User: What chemical problem does this site pose for a nanobody? The target is a histidine kinase/HSP90-like ATPase domain-containing protein from Candidatus Gallimonas.

Target sequence: MNALIDLKIPLESDLMTTVRLLTGGVCSLVGLGLEESEDCKVCVTESLLLLKHGGCRAAHLTFVREGGVRVTIEGEEAGGEALSSMEEEISVALLEALVQDLTMQKTDAGVSRICFALPCR

Starting nanobody: EVQLVESGGGLVQPGGSLRLSCAASGFTSRLYIMAWFRQAPGKEREGVSGILSGNGKSYYADSVKGRFTISSDNAKNTVYLQMNSLRPEDTAVYYCARSDVKHSEAVLAGGMDYWGKGTLVTVSS

Predicted starting complex, target first:
């Protein structure tokens, strides 16, 4: 495994800006353009919120260089039940529209893992 | 000055149809979500349908799938909600909402950045 960044964070609202900035830095490092970098930031943020909505208290993020960037986001410390909602469906649709190779895993508690890629263009 | 203006609400009999419109003005973002929410008396506001700019992908709450259709007219900056086979439980104030996706607010957990004032739909005999 050839990760550029590997980190674990608590899923707290005051860390969303920090993660967004870190994501921007990774996108710059791998050479993504402005539009793809903004898409990546949005998708990371939406993924973290999906995990938080599903009851996870922490997330493990991995960024891998792969002709662009591959992002894996795994929920940890699950403690609650998640209910499906139209807002979740919109967030999933946004991910599907913006990134490639989107995969998502669910448990009985909700979404537990999200993986996607953004190519350099 | 940004603005969302809903129209098309009213009183309709069960089984009837209405078409809601949401006119957007003053927005500049190219990547956005337009969505309809509704709130019945004494209940929480709930999502009804949404549409993503660009590719036009749309989403529906399970309770309205097959009966409601969201669409957009980009030339008029207007989004529509066609509501067919209406039932008394569809009675609510319907709100148009918008998220300018690449700004700071996330869509989930009430991440809509802008809201209209709402239009009342009453389904009753």
């Amino acid at each position: 495994m050839n990760a550029l960044i590997d980190l674990k964070i608590p899923l707290e609202s005051d860390l969303m800006t920090t993660v967004r900035l870190l994501t921007g830095g990774v996108c710059s490092l791998v050479g993504l353009g402005l539009e793809e970098s903004e898409d990546c930031k949005v998708c990371v943020t939406e993924s973290l919120l999906l995990l938080k909505h599903g009851g996870c208290r922490a997330a493990h993020l991995t960024f891998v260089r792969e002709g662009g960037v591959r992002v894996t986001i795994e929920g940890e410390e699950a403690g609650g039940e998640a209910l499906s909602s139209m807002e979740e469906e919109i967030s999933v649709a946004l991910l599907e529209a913006l990134v490639q190779d989107l995969t998502m895993q669910k448990t009985d508690a909700g979404v537990s893992r999200i993986c996607f890629a953004l190519p350099c263009r | 000055e940004v603005q969302l203006v809903e129209s098309g609400g009213g009183l309709v009999q069960p089984g009837g149809s209405l078409r809601l419109s949401c006119a957007a003005s003053g927005f500049t973002s190219r990547l956005y979500i337009m969505a309809w929410f509704r709130q019945a008396p004494g209940k929480e506001r709930e999502g009804v349908s949404g549409i993503l700019s660009g590719n036009g992908k749309s989403y529906y709450a399970d309770s309205v799938k097959g009966r409601f259709t969201i669409s957009s007219d980009n030339a008029k900056n207007t989004v529509y909600l066609q509501m067919n086979s209406l039932r008394p439980e569809d009675t609510a104030v319907y709100y148009c909402a918008r998220s300018d996706v690449k700004h700071s607010e996330a869509v989930l957990a009430g991440g809509m950045d802008y809201w209209g004032k709402g239009t009342l739909v009453t389904v009753s005999s």

Expert: The site is helical and mixes nonpolar side chains with many acidic ones. A binder has to cover the greasy surface while leaving the carboxylates either water or a polar partner. All structures and outcomes here are computed, not measured, and real binding may differ. Numbering is sequential along each chain and follows no antibody scheme.

User: Call the best design at any point the parent sequence. Is it correct that p.Leu52Ala + p.Leu108Pro outperforms it?

Expert: No, it is predicted to underperform. In the parent sequence, binder Leu52 in CDR2 rests on target Leu94, and Leu108 in CDR3 lies against target Leu49, Leu50, Glu87 and Glu88. The variant has no reliable placement. Alanine removes nonpolar surface and proline restricts the backbone, so either swap could be responsible.

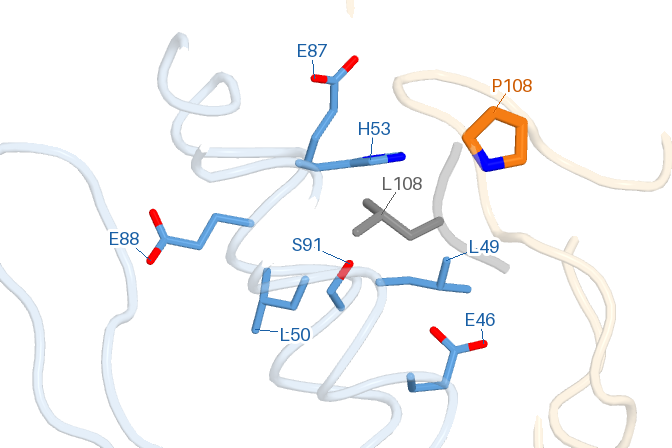
The p.Leu108Pro swap near target Leu49, Leu50, Glu87 and Glu88, with the old side chain gray, the new one orange and target residues blue. Dashes in these pictures mark polar contacts in a single prediction; the text follows the consensus of the predictions, so the two can differ.

User: Is p.Tyr59Met + p.Ala106Val likely to strengthen binding?

Expert: No, it is predicted to be roughly neutral, so the parent sequence stays. Binder Tyr59 in CDR2 meets target Glu89, and Ala106 in CDR3 meets target Leu49. Both replacements could plausibly offer similar packing, but the variant's position is too uncertain to tell.

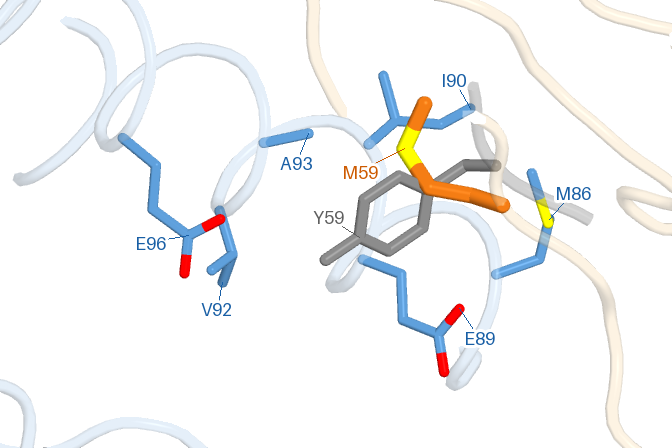
The p.Tyr59Met swap near target Met86, Glu89 and Ile90.

User: Should I prioritize p.Ile33Ala + p.Ala106Asp when choosing binders to make?

Expert: There is no particular reason to; predicted binding is about unchanged, and neither swap is kept. Binder Ile33 in CDR1 sits against target Ile90, whereas alanine only grazes Ile90 and Leu94. Asp106 gives up target Leu49 and finds no lasting partner. The nanobody shifts, and its Gly110 replaces Val107 in a backbone hydrogen bond to target Glu46, which may offset the losses.

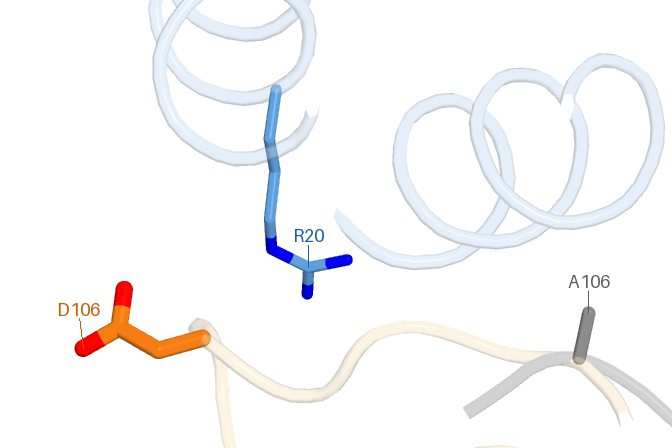
The p.Ala106Asp swap near target Arg20, with the old binder superimposed on the new pose.

User: Does p.Ile33Pro + p.Leu108Met outperform the parent sequence?

Expert: No, it underperforms in the prediction. The variant cannot be placed with confidence, so it is unclear what becomes of Ile33's contact with target Ile90, or Leu108's with the patch around target Leu49. Proline may distort CDR1, and flexible methionine may settle less readily than leucine, but this trial cannot separate them.

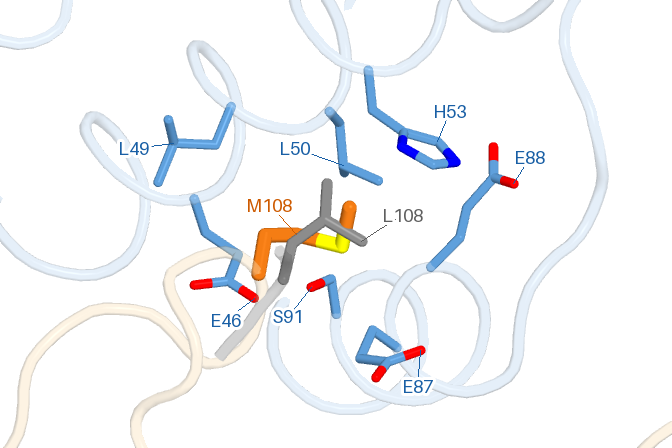
The p.Leu108Met swap near target Leu49, Leu50, Glu87 and Glu88.

User: Is p.Lys102Leu + p.Leu108Val likely to strengthen binding?

Expert: Yes, predicted binding improves, and both CDR3 swaps enter the parent sequence. Binder Lys102 lies along target Glu38 and Val42 and forms a salt bridge with Asp39; leucine instead meets nonpolar Leu94. The smaller Val108 leaves target Leu49, Leu50 and Glu88 and rests on Met86 and Glu87.

The nanobody also repositions. Its framework Lys65 pairs with target Glu89, and its Ser104 takes over from Val107 at target Glu46, hydrogen bonding through backbone and side chain. The gain may come from this whole rearrangement, and neither swap can be credited alone.

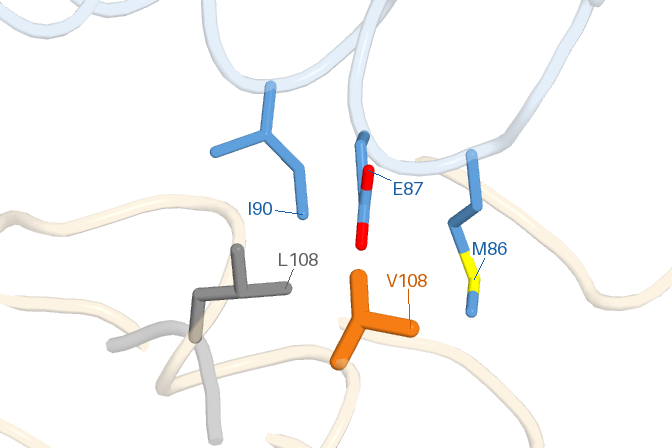
The p.Leu108Val swap near target Met86, Glu87 and Ile90, with the old binder superimposed on the new pose.

User: Should I prioritize p.Arg30Ala + p.Leu102Phe?

Expert: No, deprioritize it; predicted binding falls sharply. Binder Arg30 in CDR1 forms salt bridges with target Glu35 and Asp39, which alanine cannot do. Phenylalanine may also be too bulky where Leu102 meets target Leu94. Both explanations are inferences, since the variant yields no dependable complex.

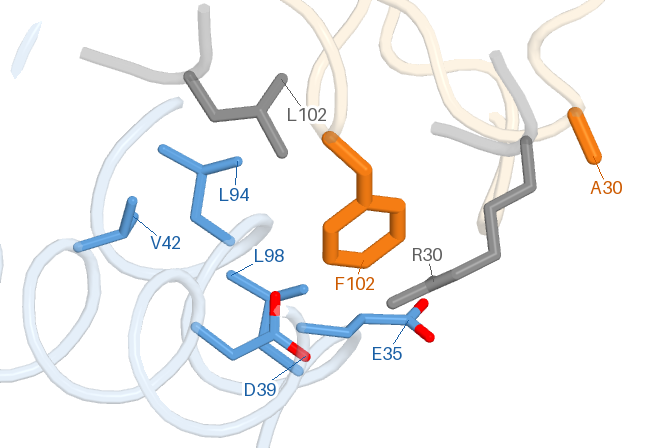
The p.Arg30Ala + p.Leu102Phe swaps, overlaid on the earlier pose, near target Glu35, Asp39, Val42, Leu94 and Leu98.

User: Is it correct that p.Tyr59Leu outperforms the parent sequence?

Expert: No, it is predicted to underperform. In the current pose, binder Tyr59 spans target Met86, Glu89 and Ile90. Leucine keeps Glu89 and Ile90 but misses Met86. Binder Val108 also loses Met86, and binder Glu105 loses target Leu49. This lone swap suggests that, in this pose, the aromatic ring supports the surrounding packing better than a shorter, branched chain.

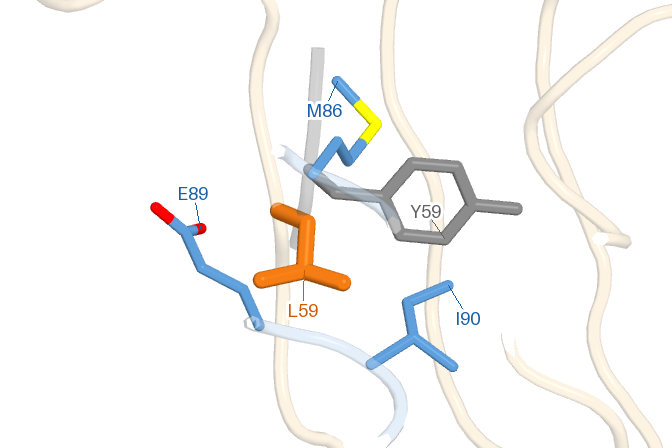
The p.Tyr59Leu swap near target Met86, Glu89 and Ile90.

User: Is p.Leu31Ile likely to strengthen binding?

Expert: Yes, stronger binding is predicted, and the swap joins the parent sequence. This CDR1 residue touches target Leu98 both before and after, so the contacts do not explain the gain. Isoleucine branches closer to the backbone, which might adjust the fit or steady the loop.

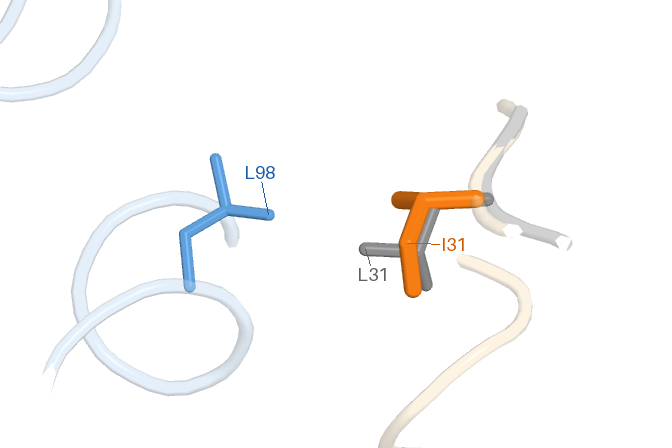
The p.Leu31Ile swap beside target Leu98.

User: Does p.Asn55Phe + p.Ala109Lys deserve priority?

Expert: No, computed binding drops steeply. Binder Asn55 in CDR2 hydrogen bonds to the backbone of target Ala93 and touches Ala97. Phenylalanine keeps Ala97 but loses the bond, and a large ring may sit poorly so close to the helix. Position 109 in CDR3 has no persistent target contact as alanine or lysine. That makes position 55 the likelier cause, without isolating it.

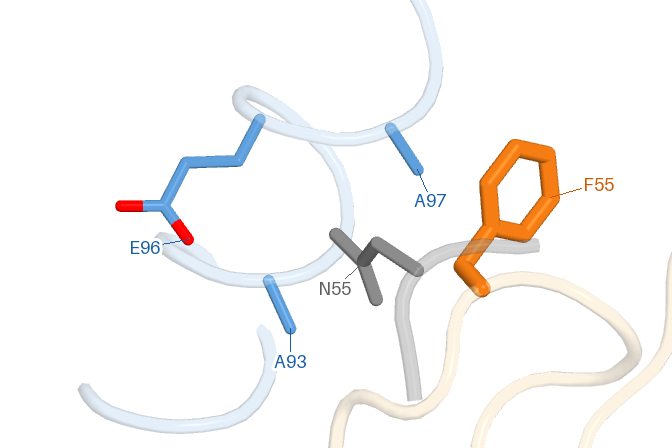
The p.Asn55Phe swap near target Ala93, Glu96 and Ala97.

User: Does p.Asn55Val + p.Val107Tyr outperform the parent sequence?

Expert: No, it is predicted to underperform by a wide margin. Valine lacks the amide that Asn55 offers target Ala93, and tyrosine may crowd the spot where Val107 in CDR3 meets target Ile90. With no trustworthy placement for the variant, either or both could matter.

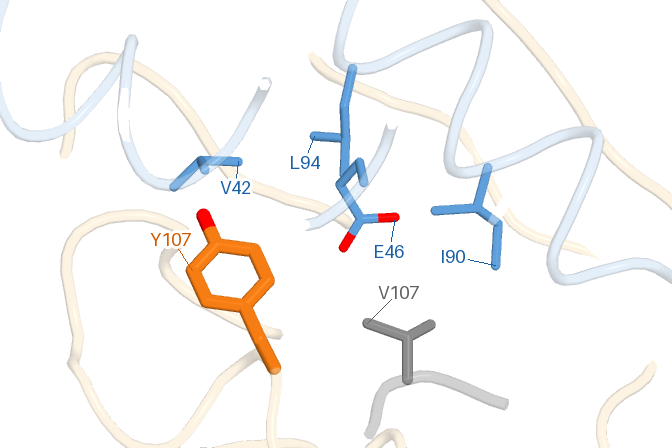
The p.Val107Tyr swap, overlaid on the earlier pose, near target Val42, Glu46, Ile90 and Leu94.

User: Is p.Ile31Lys likely to strengthen binding?

Expert: No, it is expected to weaken binding greatly. Binder residue 31 leaves target Leu98 and forms salt bridges with Glu35 and Asp39. Those acids already have a partner in binder Arg30, which now loses its packing against Glu35 and its bridge to Asp39. The pose moves, and despite some new contacts elsewhere, binder Leu52 loses target Ala93. Lysine appears to compete with its neighbor while sacrificing a nonpolar contact, so added positive charge need not help on an acidic surface.

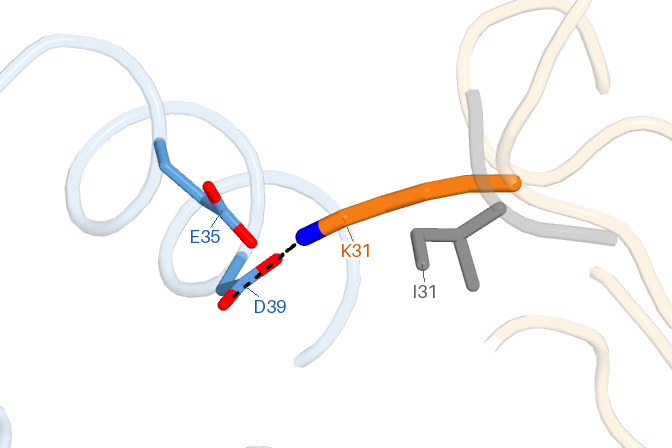
The p.Ile31Lys swap near target Glu35 and Asp39, with the old binder superimposed on the new pose.

User: Should I prioritize p.Ile33Ser + p.Leu52Val?

Expert: No, predicted binding falls a long way. Binder Ile33 only brushes target Ile90 in this parent sequence, while Leu52 covers target Ala93 and Leu94. The variant's pose is unresolved, but valine may be too short to reach that surface. This fits the earlier loss with alanine at 52, though both trials include another swap.

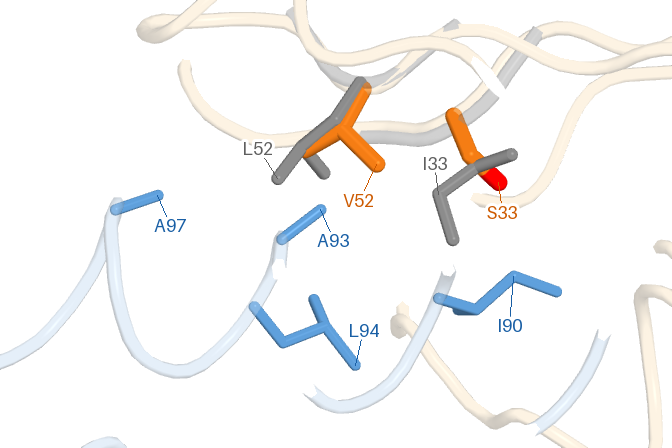
The p.Ile33Ser + p.Leu52Val swaps, overlaid on the earlier pose, near target Ile90, Ala93, Leu94 and Ala97.

User: Is it correct that p.Lys57Arg + p.His103Ser outperforms the parent sequence?

Expert: Yes, it is predicted to, and both swaps are carried forward. In CDR2, Arg57 keeps lysine's contact with target Ala93 and its salt bridge to Glu96. In CDR3, His103 skims target Arg20 and Glu46, while serine skims Glu46 and Leu94. Such similar contacts leave the gain unexplained. Arginine's broad charged group may pair better with the carboxylate, or the small serine may ease the loop's fit.

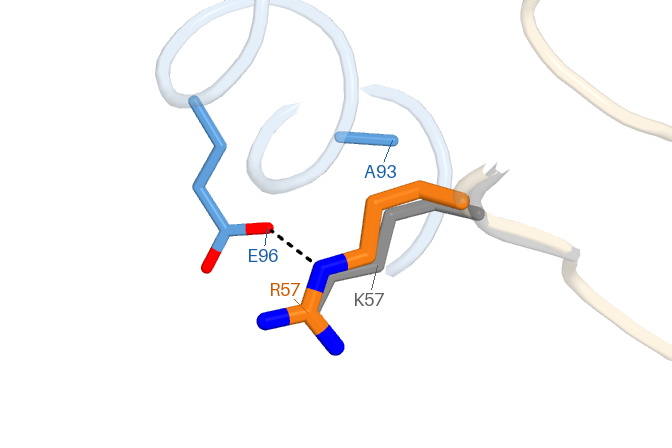
The p.Lys57Arg swap near target Ala93 and Glu96.

User: Is p.Asn55Gln + p.Tyr59Asn likely to strengthen binding?

Expert: No, much weaker binding is predicted. Glutamine is only one methylene longer than Asn55, yet it loses both the bond to target Ala93 and the contact with Ala97. Asn59 still reaches target Met86, Glu89 and Ile90, though with less nonpolar surface to offer than tyrosine. Poorer fit at either position could contribute.

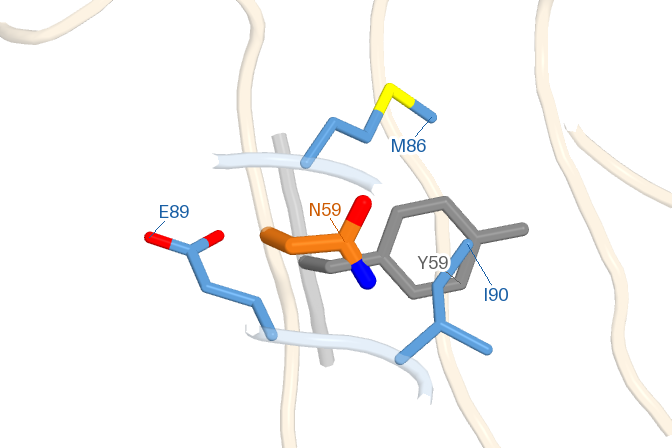
The p.Tyr59Asn swap near target Met86, Glu89 and Ile90.

User: Should I prioritize p.Ser99Thr + p.Ala109Lys?

Expert: There is no particular reason to; modelled binding is about the same, and the parent sequence stands. Neither CDR3 position holds a stable target contact before or after. Lys109 seems tolerated here, which points further toward Phe55 in the earlier pairing. However, binder Asn55 loses its hydrogen bond to target Ala93 at no evident cost, so its size and shape may matter more than that bond.

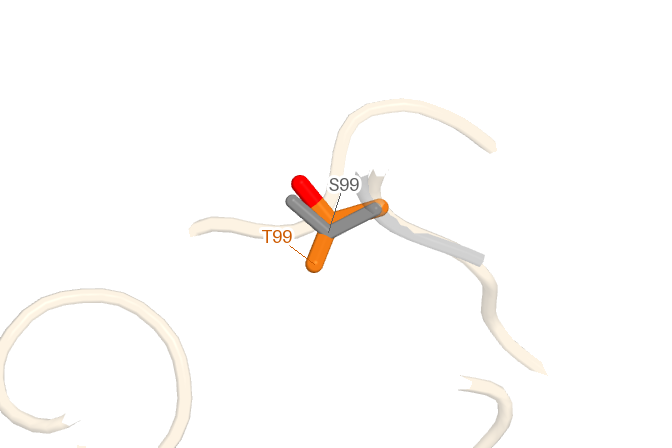
The p.Ser99Thr swap, with no target residue near enough to be drawn.

User: Which design is best overall?

Expert: The one carrying p.Leu31Ile + p.Lys57Arg + p.Lys102Leu + p.His103Ser + p.Leu108Val. It is predicted to bind far better than the starting nanobody, and its interface is modelled with confidence.

Its sequence: EVQLVESGGGLVQPGGSLRLSCAASGFTSRIYIMAWFRQAPGKEREGVSGILSGNGRSYYADSVKGRFTISSDNAKNTVYLQMNSLRPEDTAVYYCARSDVLSSEAVVAGGMDYWGKGTLVTVSS

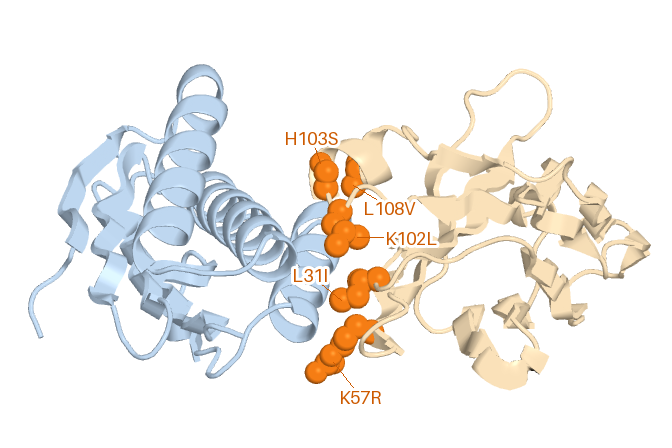
The whole final complex, with the target pale blue, the binder pale orange and side chains that differ from the start as orange spheres.

User: What does this target want from a binder?

Expert: The predictions favor well-fitted nonpolar side chains along the target's helices. Binder Leu52 covers target Ala93, Leu94 and Ala97; Leu102 covers target Val42, Leu94 and Leu98; and aromatic Tyr59 spans target Met86, Glu89 and Ile90. Compact valines at binder positions 107 and 108 meet target Ile90 and Glu87 respectively, and isoleucine is preferred at 31.

Around that packing, they favor matched polar partners: binder Arg30 for target Glu35 and Asp39, Arg57 for target Glu96, and Lys65 for target Glu89. Small polar residues suit the close approaches, with binder Ser104 bonding to target Glu46 and Ser91, and Asn55 against the backbone of target Ala93.

Single swaps argue against lysine at 31 and leucine at 59. With less certainty, because the swaps come in pairs, the predictions also disfavor shortening Leu52, replacing Asn55, removing Arg30's charge, putting aromatic rings at 102 or 107, and putting proline at 33 or 108.